# A nanobody against a LytTR-type domain

The binder covered a surface made of β-strands and neighbouring helices, where exposed backbone and hydrophobic side chains lay among charged residues. The target was an HTH LytTR-type domain-containing protein from Alicyclobacillaceae, possibly a single domain of it.

Target sequence: MKQFINVKTMDGELKRTEIRRGVGFRLTTKEMILLREDVSYHIYLDDILGVISREEDETGIYQEKVGDTKVAHHFGASSYKIVATKLRMYNRSGMVERGSSTLFTQLSAGFSKQLLELLNA

Starting nanobody: QVQLQESGGGLVQAGGSLRVSCAASGRFDDKTIMAWFRQAPGKEREFLAAMKRRRNTKYGDSVRGRFTISRDYAKNSVDLQLDGLRPEDTAVYYCAAFYRYNVDRDDDFEIYWGQGTQVTVSS

Here is the predicted structure of the unmutated complex.
């Protein structure tokens, strides 16, 4: 069974963990983490400027952009545009930090509700 | 929908100051995030400053202490005071606007950008 990359750092207190269509998600009191097999994307909540939703496109896969990298959307969930001022990416070799980034991803209703509650706290 | 118009750019000598302004038209409420970015030729767009919820501000690391964002509710504008300017601050400065959280319309999914205002800092 394939596993997600080991999380090298996690700040704050863990509030929620989800796995959805091969993508891992973690939400803490300080950061949002997206997990893949070979990379993890970390965004401090304080670095999130906005979270913008849309209805899912019936025709299927959206491409997401993290910095200059495109990421495919998962079917069957609401799509979100996350506007971040800073993004940290970890792989087996180390960490890369990017400035202003827009991430498109699908989030469950439970995850997005809790994320927005933390952002509004 | 929101339309944005930047102004206040120009040529200034190193060490000088400029004030750039972003006037917004259309519906504009406290759910709207206003932010400033810049882009120099051959570089990625860089975050400079934003007005966050409850009038909290966020600044990019490269400009903290030199740039100040403020909101003028009477003029319906968001201004960025640029102090201690250096030649490396030369760029096109962009205002951006978007709603903070979940909306159900495609046009609310967009990030609205102004056309930009050129700031040129000579040595």
């Amino acid at each position: 069974m394939k596993q997600f990359i080991n999380v090298k750092t996690m700040d704050g207190e863990l509030k929620r963990t989800e796995i959805r269509r091969g993508v891992g998600f973690r939400l803490t009191t300080k950061e949002m983490i997206l997990l893949r097999e070979d990379v993890s994307y970390h965004i401090y909540l304080d670095d999130i400027l906005g979270v913008i939703s849309r209805e899912e496109d019936e025709t299927g896969i959206y491409q997401e952009k993290v910095g200059d990298t495109k990421v495919a959307h998962h079917f069957g969930a609401s799509s979100y545009k996350i506007v971040a001022t800073k993004l940290r990416m970890y792989n087996r070799s180390g960490m890369v930090e990017r400035g202003s980034s827009t991430l498109f991803t699908q989030l469950s209703a439970g995850f997005s509700k809790q994320l927005l509650e933390l952002l509004n706290a | 929908q929101v339309q944005l118009q930047e102004s206040g750019g120009g040529l200034v000598q190193a060490g000088g100051s400029l004030r750039v302004s972003c006037a917004a038209s259309g519906r504009f409420d406290d759910k709207t995030i206003m932010a400033w970015f810049r882009q120099a030729p051959g570089k990625e767009r860089e975050f400079l400053a934003a007005m966050k919820r409850r009038r909290n501000t966020k600044y990019g690391d490269s400009v903290r202490g030199r740039f100040t964002i403020s909101r003028d509710y009477a003029k319906n504008s968001v201004d960025l005071q640029l102090d201690g300017l250096r030649p490396e601050d030369t760029a096109v400065y962009y205002c951006a606007a978007f709603y903070r959280y979940n909306v159900d319309r495609d046009d609310d999914f967009e990030i609205y950008w102004g056309q930009g205002t050129q700031v040129t800092v000579s040595s």

Each reported effect rests on a model's judgement of a predicted interface, so structures and outcomes alike are computed, not measured. Residues are numbered sequentially along each chain, not by an antibody scheme. All substitutions were in the binder, and each mutant was compared with the parent sequence, the best design up to that point.

## 1. F98R + R100N

F98R + R100N was predicted to weaken binding greatly. In the parent's CDR3, F98 lay against target L49 and V83, while R100 hydrogen-bonded to the backbone of target V51 and L119. The mutant had no reliable pose. A charge on that hydrophobic patch was plausibly costly, although neither substitution was tested alone.

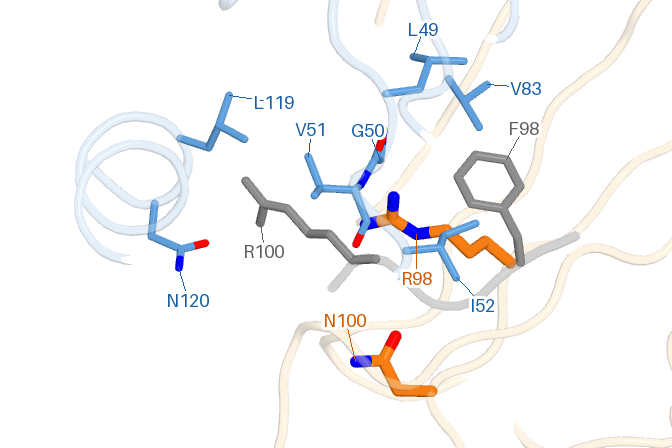
F98R + R100N laid onto the parent's pose near target L49, V51, V83 and L119, with old side chains gray, new ones orange and target residues blue. Here and below, any dashes link polar atoms that lie close in one sampled model; the discussion ignores those that don't recur across predictions.

## 2. R53L + R100I + Y101F + F109Y

By the model, R53L + R100I + Y101F + F109Y was less likely to bind. Binder R53, in CDR2, had hydrogen-bonded to target N120, which a leucine side chain cannot do. In CDR3, Y101 had rested on target L116, and F109 on target I52, S53, R54 and K81. With these positions and R100 changed together, and no dependable pose, the cause remained open.

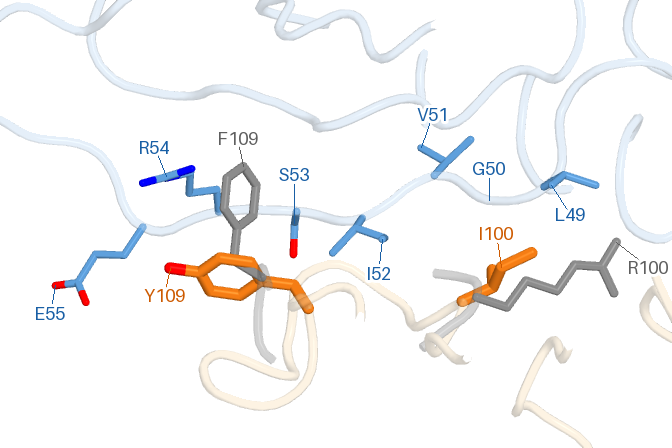
F109Y and R100I, with target residues L49 through E55.

## 3. R53G + F98L

The calculation strongly disfavored R53G + F98L. Glycine removed the side chain that had reached target N120, and leucine replaced the ring over target L49 and V83. The model could not place the mutant with confidence, and either change, or both, might have been responsible. The parent was retained.

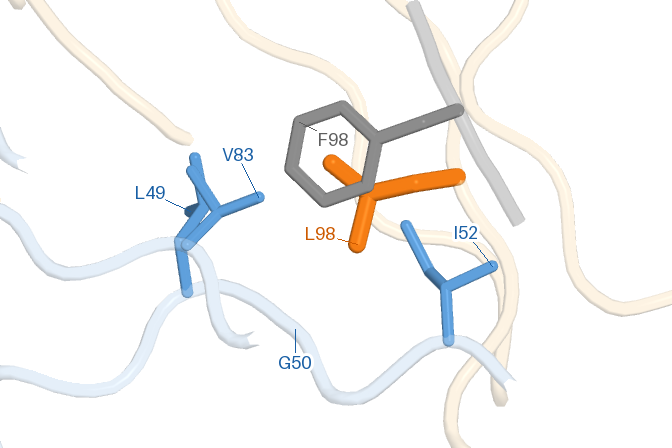
F98L beside target L49, G50, I52 and V83.

## 4. A50S + R100I + N102G + I111D

A50S + R100I + N102G + I111D was predicted to boost binding, and all four substitutions were carried forward. The pose shifted. Binder I100 gave up the arginine's hydrogen bonds and nestled against target G50 and L119. G102 made a backbone-to-backbone hydrogen bond with target S53, which the asparagine had both packed against and hydrogen-bonded to. D111 formed a salt bridge with target K81, which the isoleucine had only grazed.

In CDR2, S50 had less contact with target L49 than the alanine had, but binder I33 and F37 now met that leucine, and binder K58 leaned on target D46. Hydrophobic fit, backbone pairing and charge matching may all have contributed.

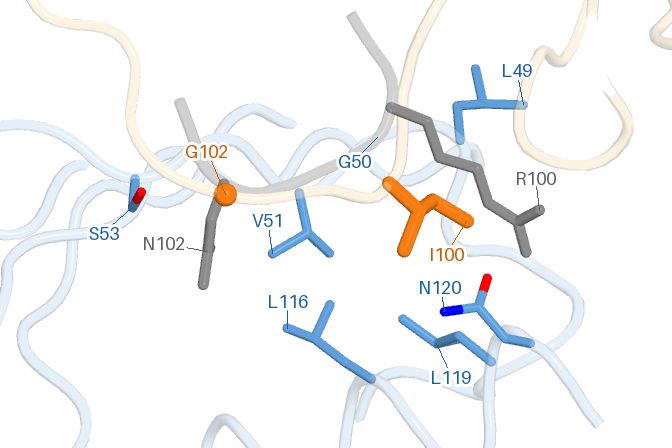
R100I and N102G, with target G50, V51, S53, L116 and L119.

## 5. F98I + D104H

F98I + D104H was predicted to bind much worse than the new parent, and no reliable pose emerged. Binder F98 had covered target L49 and V83, and D104 had paired its backbone with target S53. Isoleucine is hydrophobic but branches near the backbone, so it may have fitted poorly. The simultaneous loss of the aspartate was another possible cause.

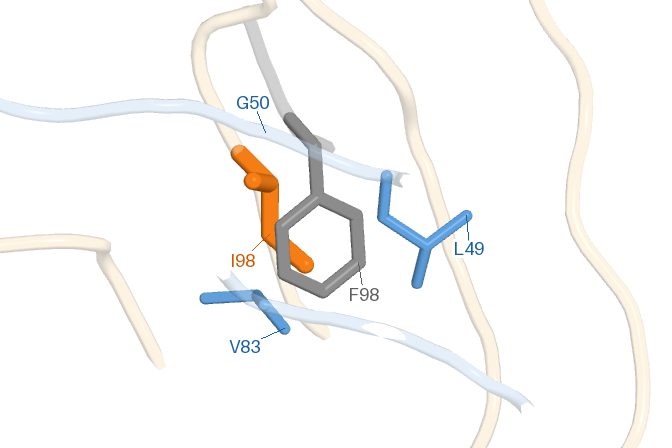
F98I next to target L49, G50 and V83.

## 6. D107Q

D107Q left predicted binding essentially unchanged and was not kept. The CDR3 aspartate had only brushed target R54, and the glutamine made no persistent contact. Elsewhere, framework E44 gained a salt bridge with target R98, to no net benefit. The charge at binder position 107 appeared dispensable.

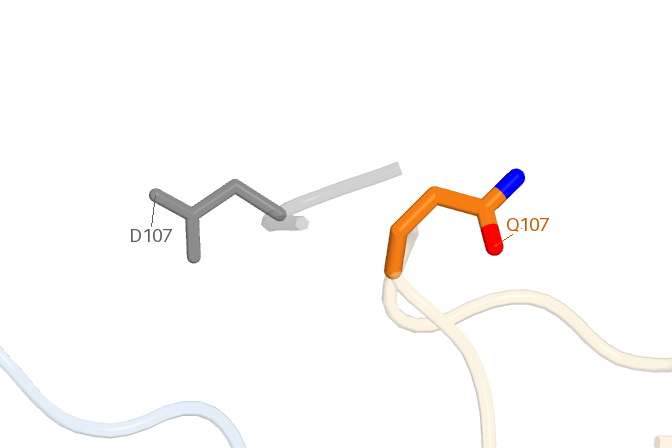
D107Q, with the old binder laid onto the new pose and no target residue near enough to draw.

## 7. Y99L + D104I

With Y99L + D104I, the nanobody was far less likely to bind, by the model, and its pose became uncertain. Both original CDR3 residues had bonded through their backbones, Y99 to target V51 and D104 to target S53. The replacements could in principle make the same bonds, so the contacts did not explain the result. An altered loop conformation was one possibility.

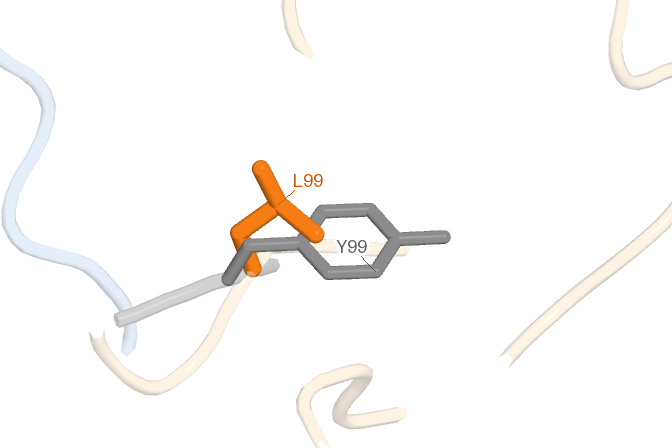
Y99L, with no target residue close enough to be shown.

## 8. F98W + Y99M

F98W + Y99M was predicted to diminish binding sharply. Tryptophan put a larger ring where phenylalanine had met target L49 and V83, directly beside the backbone bond from binder Y99 to target V51. Crowding might have disturbed both, but no trustworthy pose was available to show it.

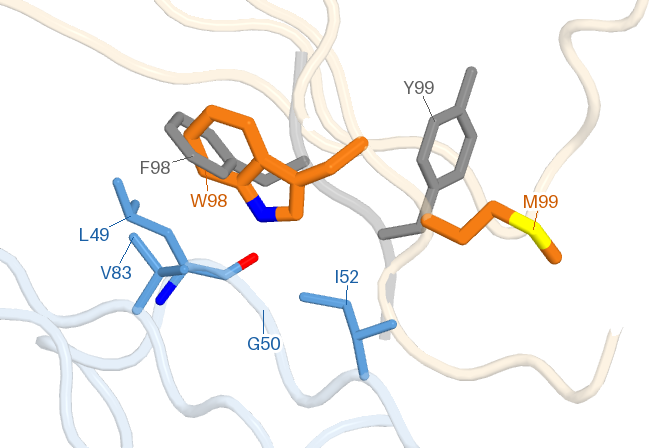
F98W + Y99M, with target L49, G50, I52 and V83.

## 9. D111Y

D111Y alone was strongly disfavored by the calculation. It exchanged the carboxylate paired with target K81 for a bulky neutral ring, and the model no longer settled on a pose. This suggested that the end of CDR3 needed a negative charge, a compact side chain, or both.

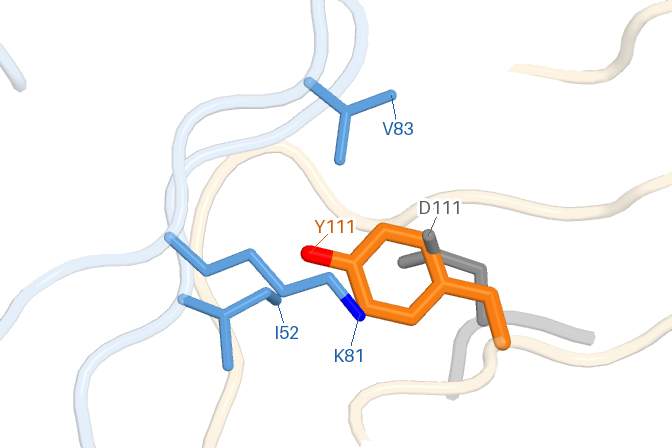
D111Y near target I52, K81 and V83.

## 10. K58R + V103I

K58R + V103I was predicted to weaken binding. In CDR2, arginine reproduced the lysine's packing on target D46 and its salt bridge with target D47. In CDR3, isoleucine lost the valine's faint contact with target S53. These small differences did not clearly account for the decline.

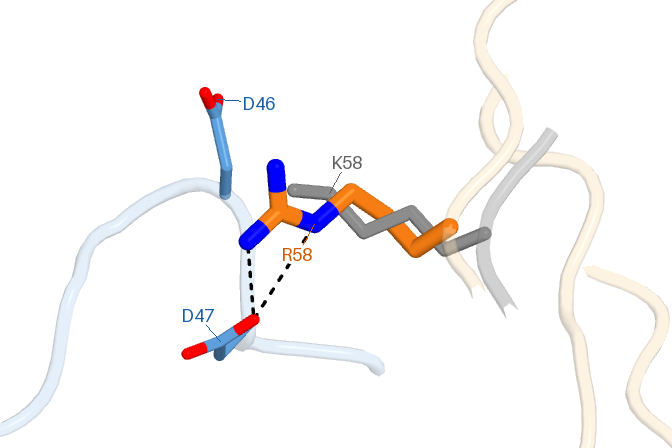
K58R facing target D46 and D47.

## 11. D107Y

The D107Y mutant was predicted to bind worse. The aspartate had been only marginally in touch with target R54, yet tyrosine left the pose uncertain. Since glutamine had been tolerated here, the ring's bulk or its influence on the loop was a likelier cause than the lost charge.

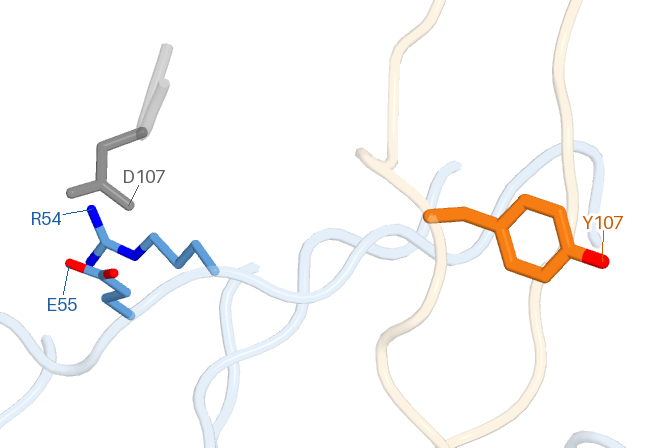
D107Y laid onto the parent's pose, near target R54 and E55.

## 12. D104I

D104I on its own was predicted to diminish binding. Isoleucine preserved the backbone bond to target S53 and even added packing against target I52, so the contacts gave no direct explanation. Aspartate may have better suited the loop's shape or the nearby positive charges. This substitution could have accounted for part of the larger loss in mutant 7.

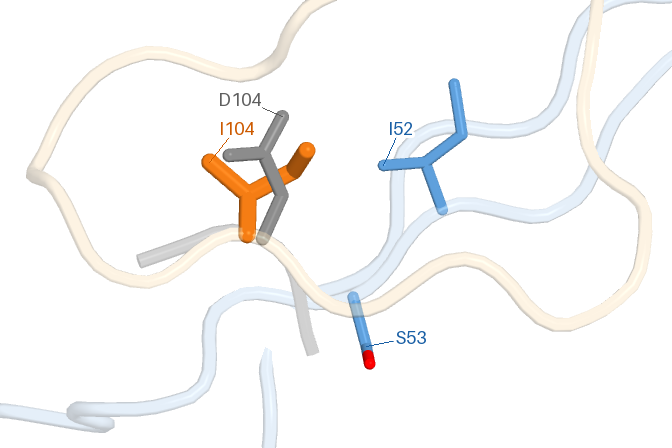
D104I alongside target I52 and S53.

## 13. F98I + I100F + R105K + D107L

The model rated F98I + I100F + R105K + D107L much less likely to bind and gave it no dependable pose. Binder R105 and D107 had made little or no contact, whereas F98 had covered target L49 and V83, and I100 had fitted against target G50 and L119. Reshaping those two hydrophobic contacts was a plausible, but unisolated, cause.

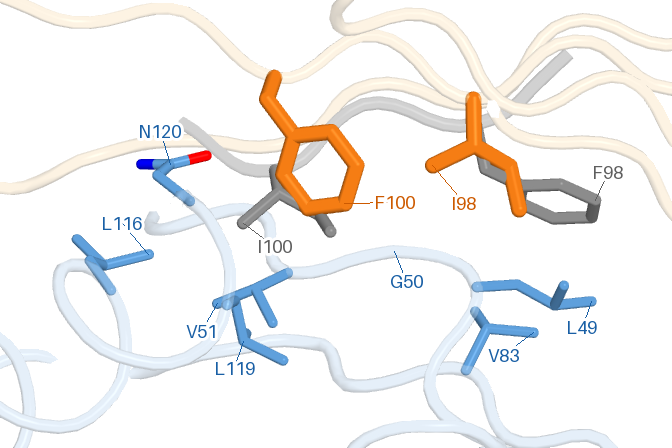
I100F and F98I laid onto the parent's pose, with target L49, G50, V83 and L119.

## 14. Y101E

Y101E was predicted to strengthen binding and entered the parent sequence. The glutamate kept the tyrosine's backbone bond to target V51 and added packing against target L116, presumably through its methylene groups. Binder E44 also gained a salt bridge with target R98, although that pair had brought no net gain in mutant 6. A slimmer, flexible side chain may have fitted better between the target's strand and helix.

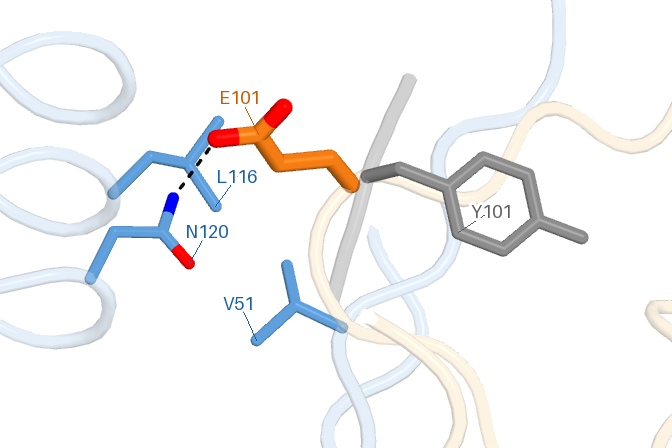
Y101E among target V51, L116 and N120.

## 15. F98L + V103P

The calculation favored F98L + V103P, and both substitutions were kept. Leucine maintained the packing on target L49 and V83. Proline settled against target L116, E117 and N120, where valine had made no lasting contact, and may also have stiffened CDR3.

The pose shifted and drew in the framework: binder F37 packed against target S100, E44 hydrogen-bonded to the backbone of target G99, and R45 paired backbones with target S100. Binder K58 lost its packing on target D46. Neither substitution could take sole credit, but F98L, also present in mutant 3, was evidently acceptable in this setting.

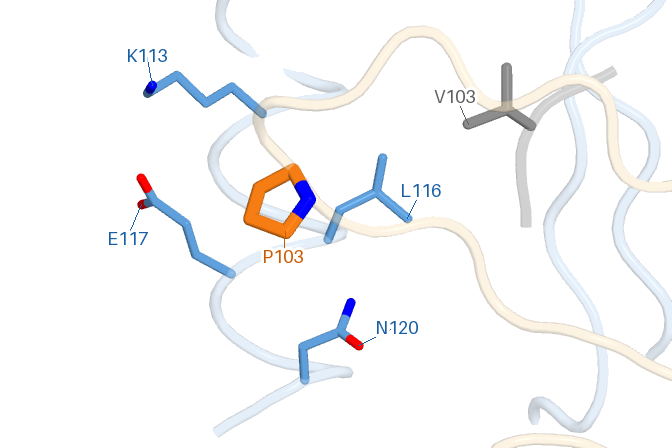
V103P with target K113, L116, E117 and N120, the old binder laid onto the new pose.

## 16. Y99K

Y99K made no appreciable difference to predicted binding, so the parent stood. Lysine lost the tyrosine's packing on target I52 but preserved the backbone bond to target V51. In this parent, the main chain at binder position 99 seemed to matter more than the ring.

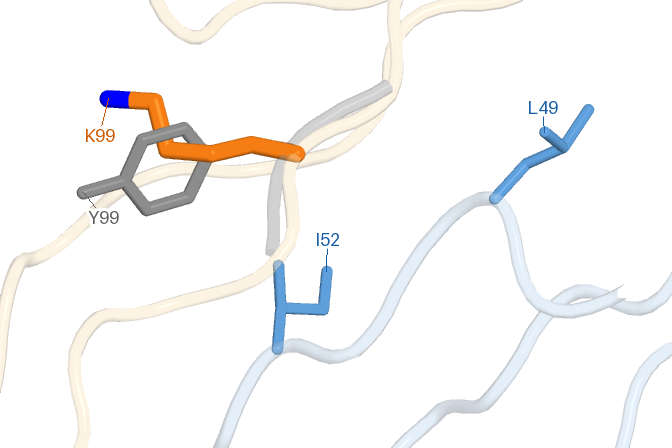
Y99K near target L49 and I52.

## The resulting design and what the target wants

The best design was mutant 15, which carried A50S + F98L + R100I + Y101E + N102G + V103P + I111D. It was predicted to bind far better than the starting nanobody, with a confidently modelled interface.

Final sequence: QVQLQESGGGLVQAGGSLRVSCAASGRFDDKTIMAWFRQAPGKEREFLASMKRRRNTKYGDSVRGRFTISRDYAKNSVDLQLDGLRPEDTAVYYCAALYIEGPDRDDDFEDYWGQGTQVTVSS

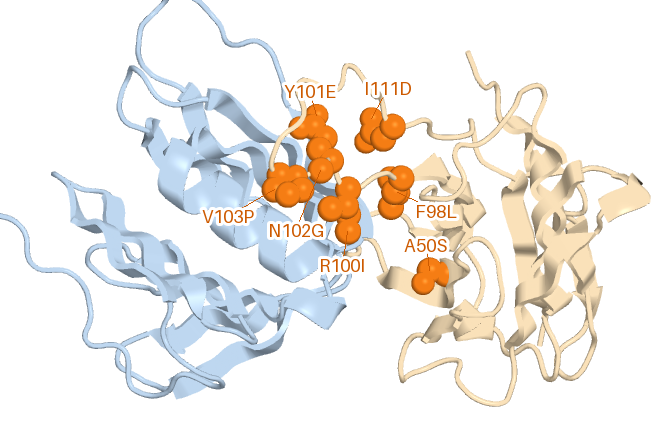
The whole final complex, with the target pale blue, the binder pale orange and side chains that differ from the start as orange spheres.

The predictions favored a CDR3 running along the target's strand, with binder residues 99 and 101 bonded to the backbone of target V51. Beside this pairing, target L49 and V83 called for hydrophobic cover. Binder position 98 served with phenylalanine or, together with P103, leucine, supported by I33, F47, S50 and W113. Toward the target's helix, the favored combination was isoleucine at binder position 100 against L119, glutamate at 101 bonding to S53 and N120, glycine at 102, and proline at 103 against L116, E117 and N120.

Around this core, acidic binder residues met basic target residues: D111 with K81, D104 with K113, D61 with K86 and E44 with R98. Of these, D111 and D104 had the support of single substitutions. The calculations argued against tyrosine at binder positions 107 and 111 and isoleucine at 104. They also disfavored every mutant with arginine, isoleucine or tryptophan at 98, though each of those carried other changes.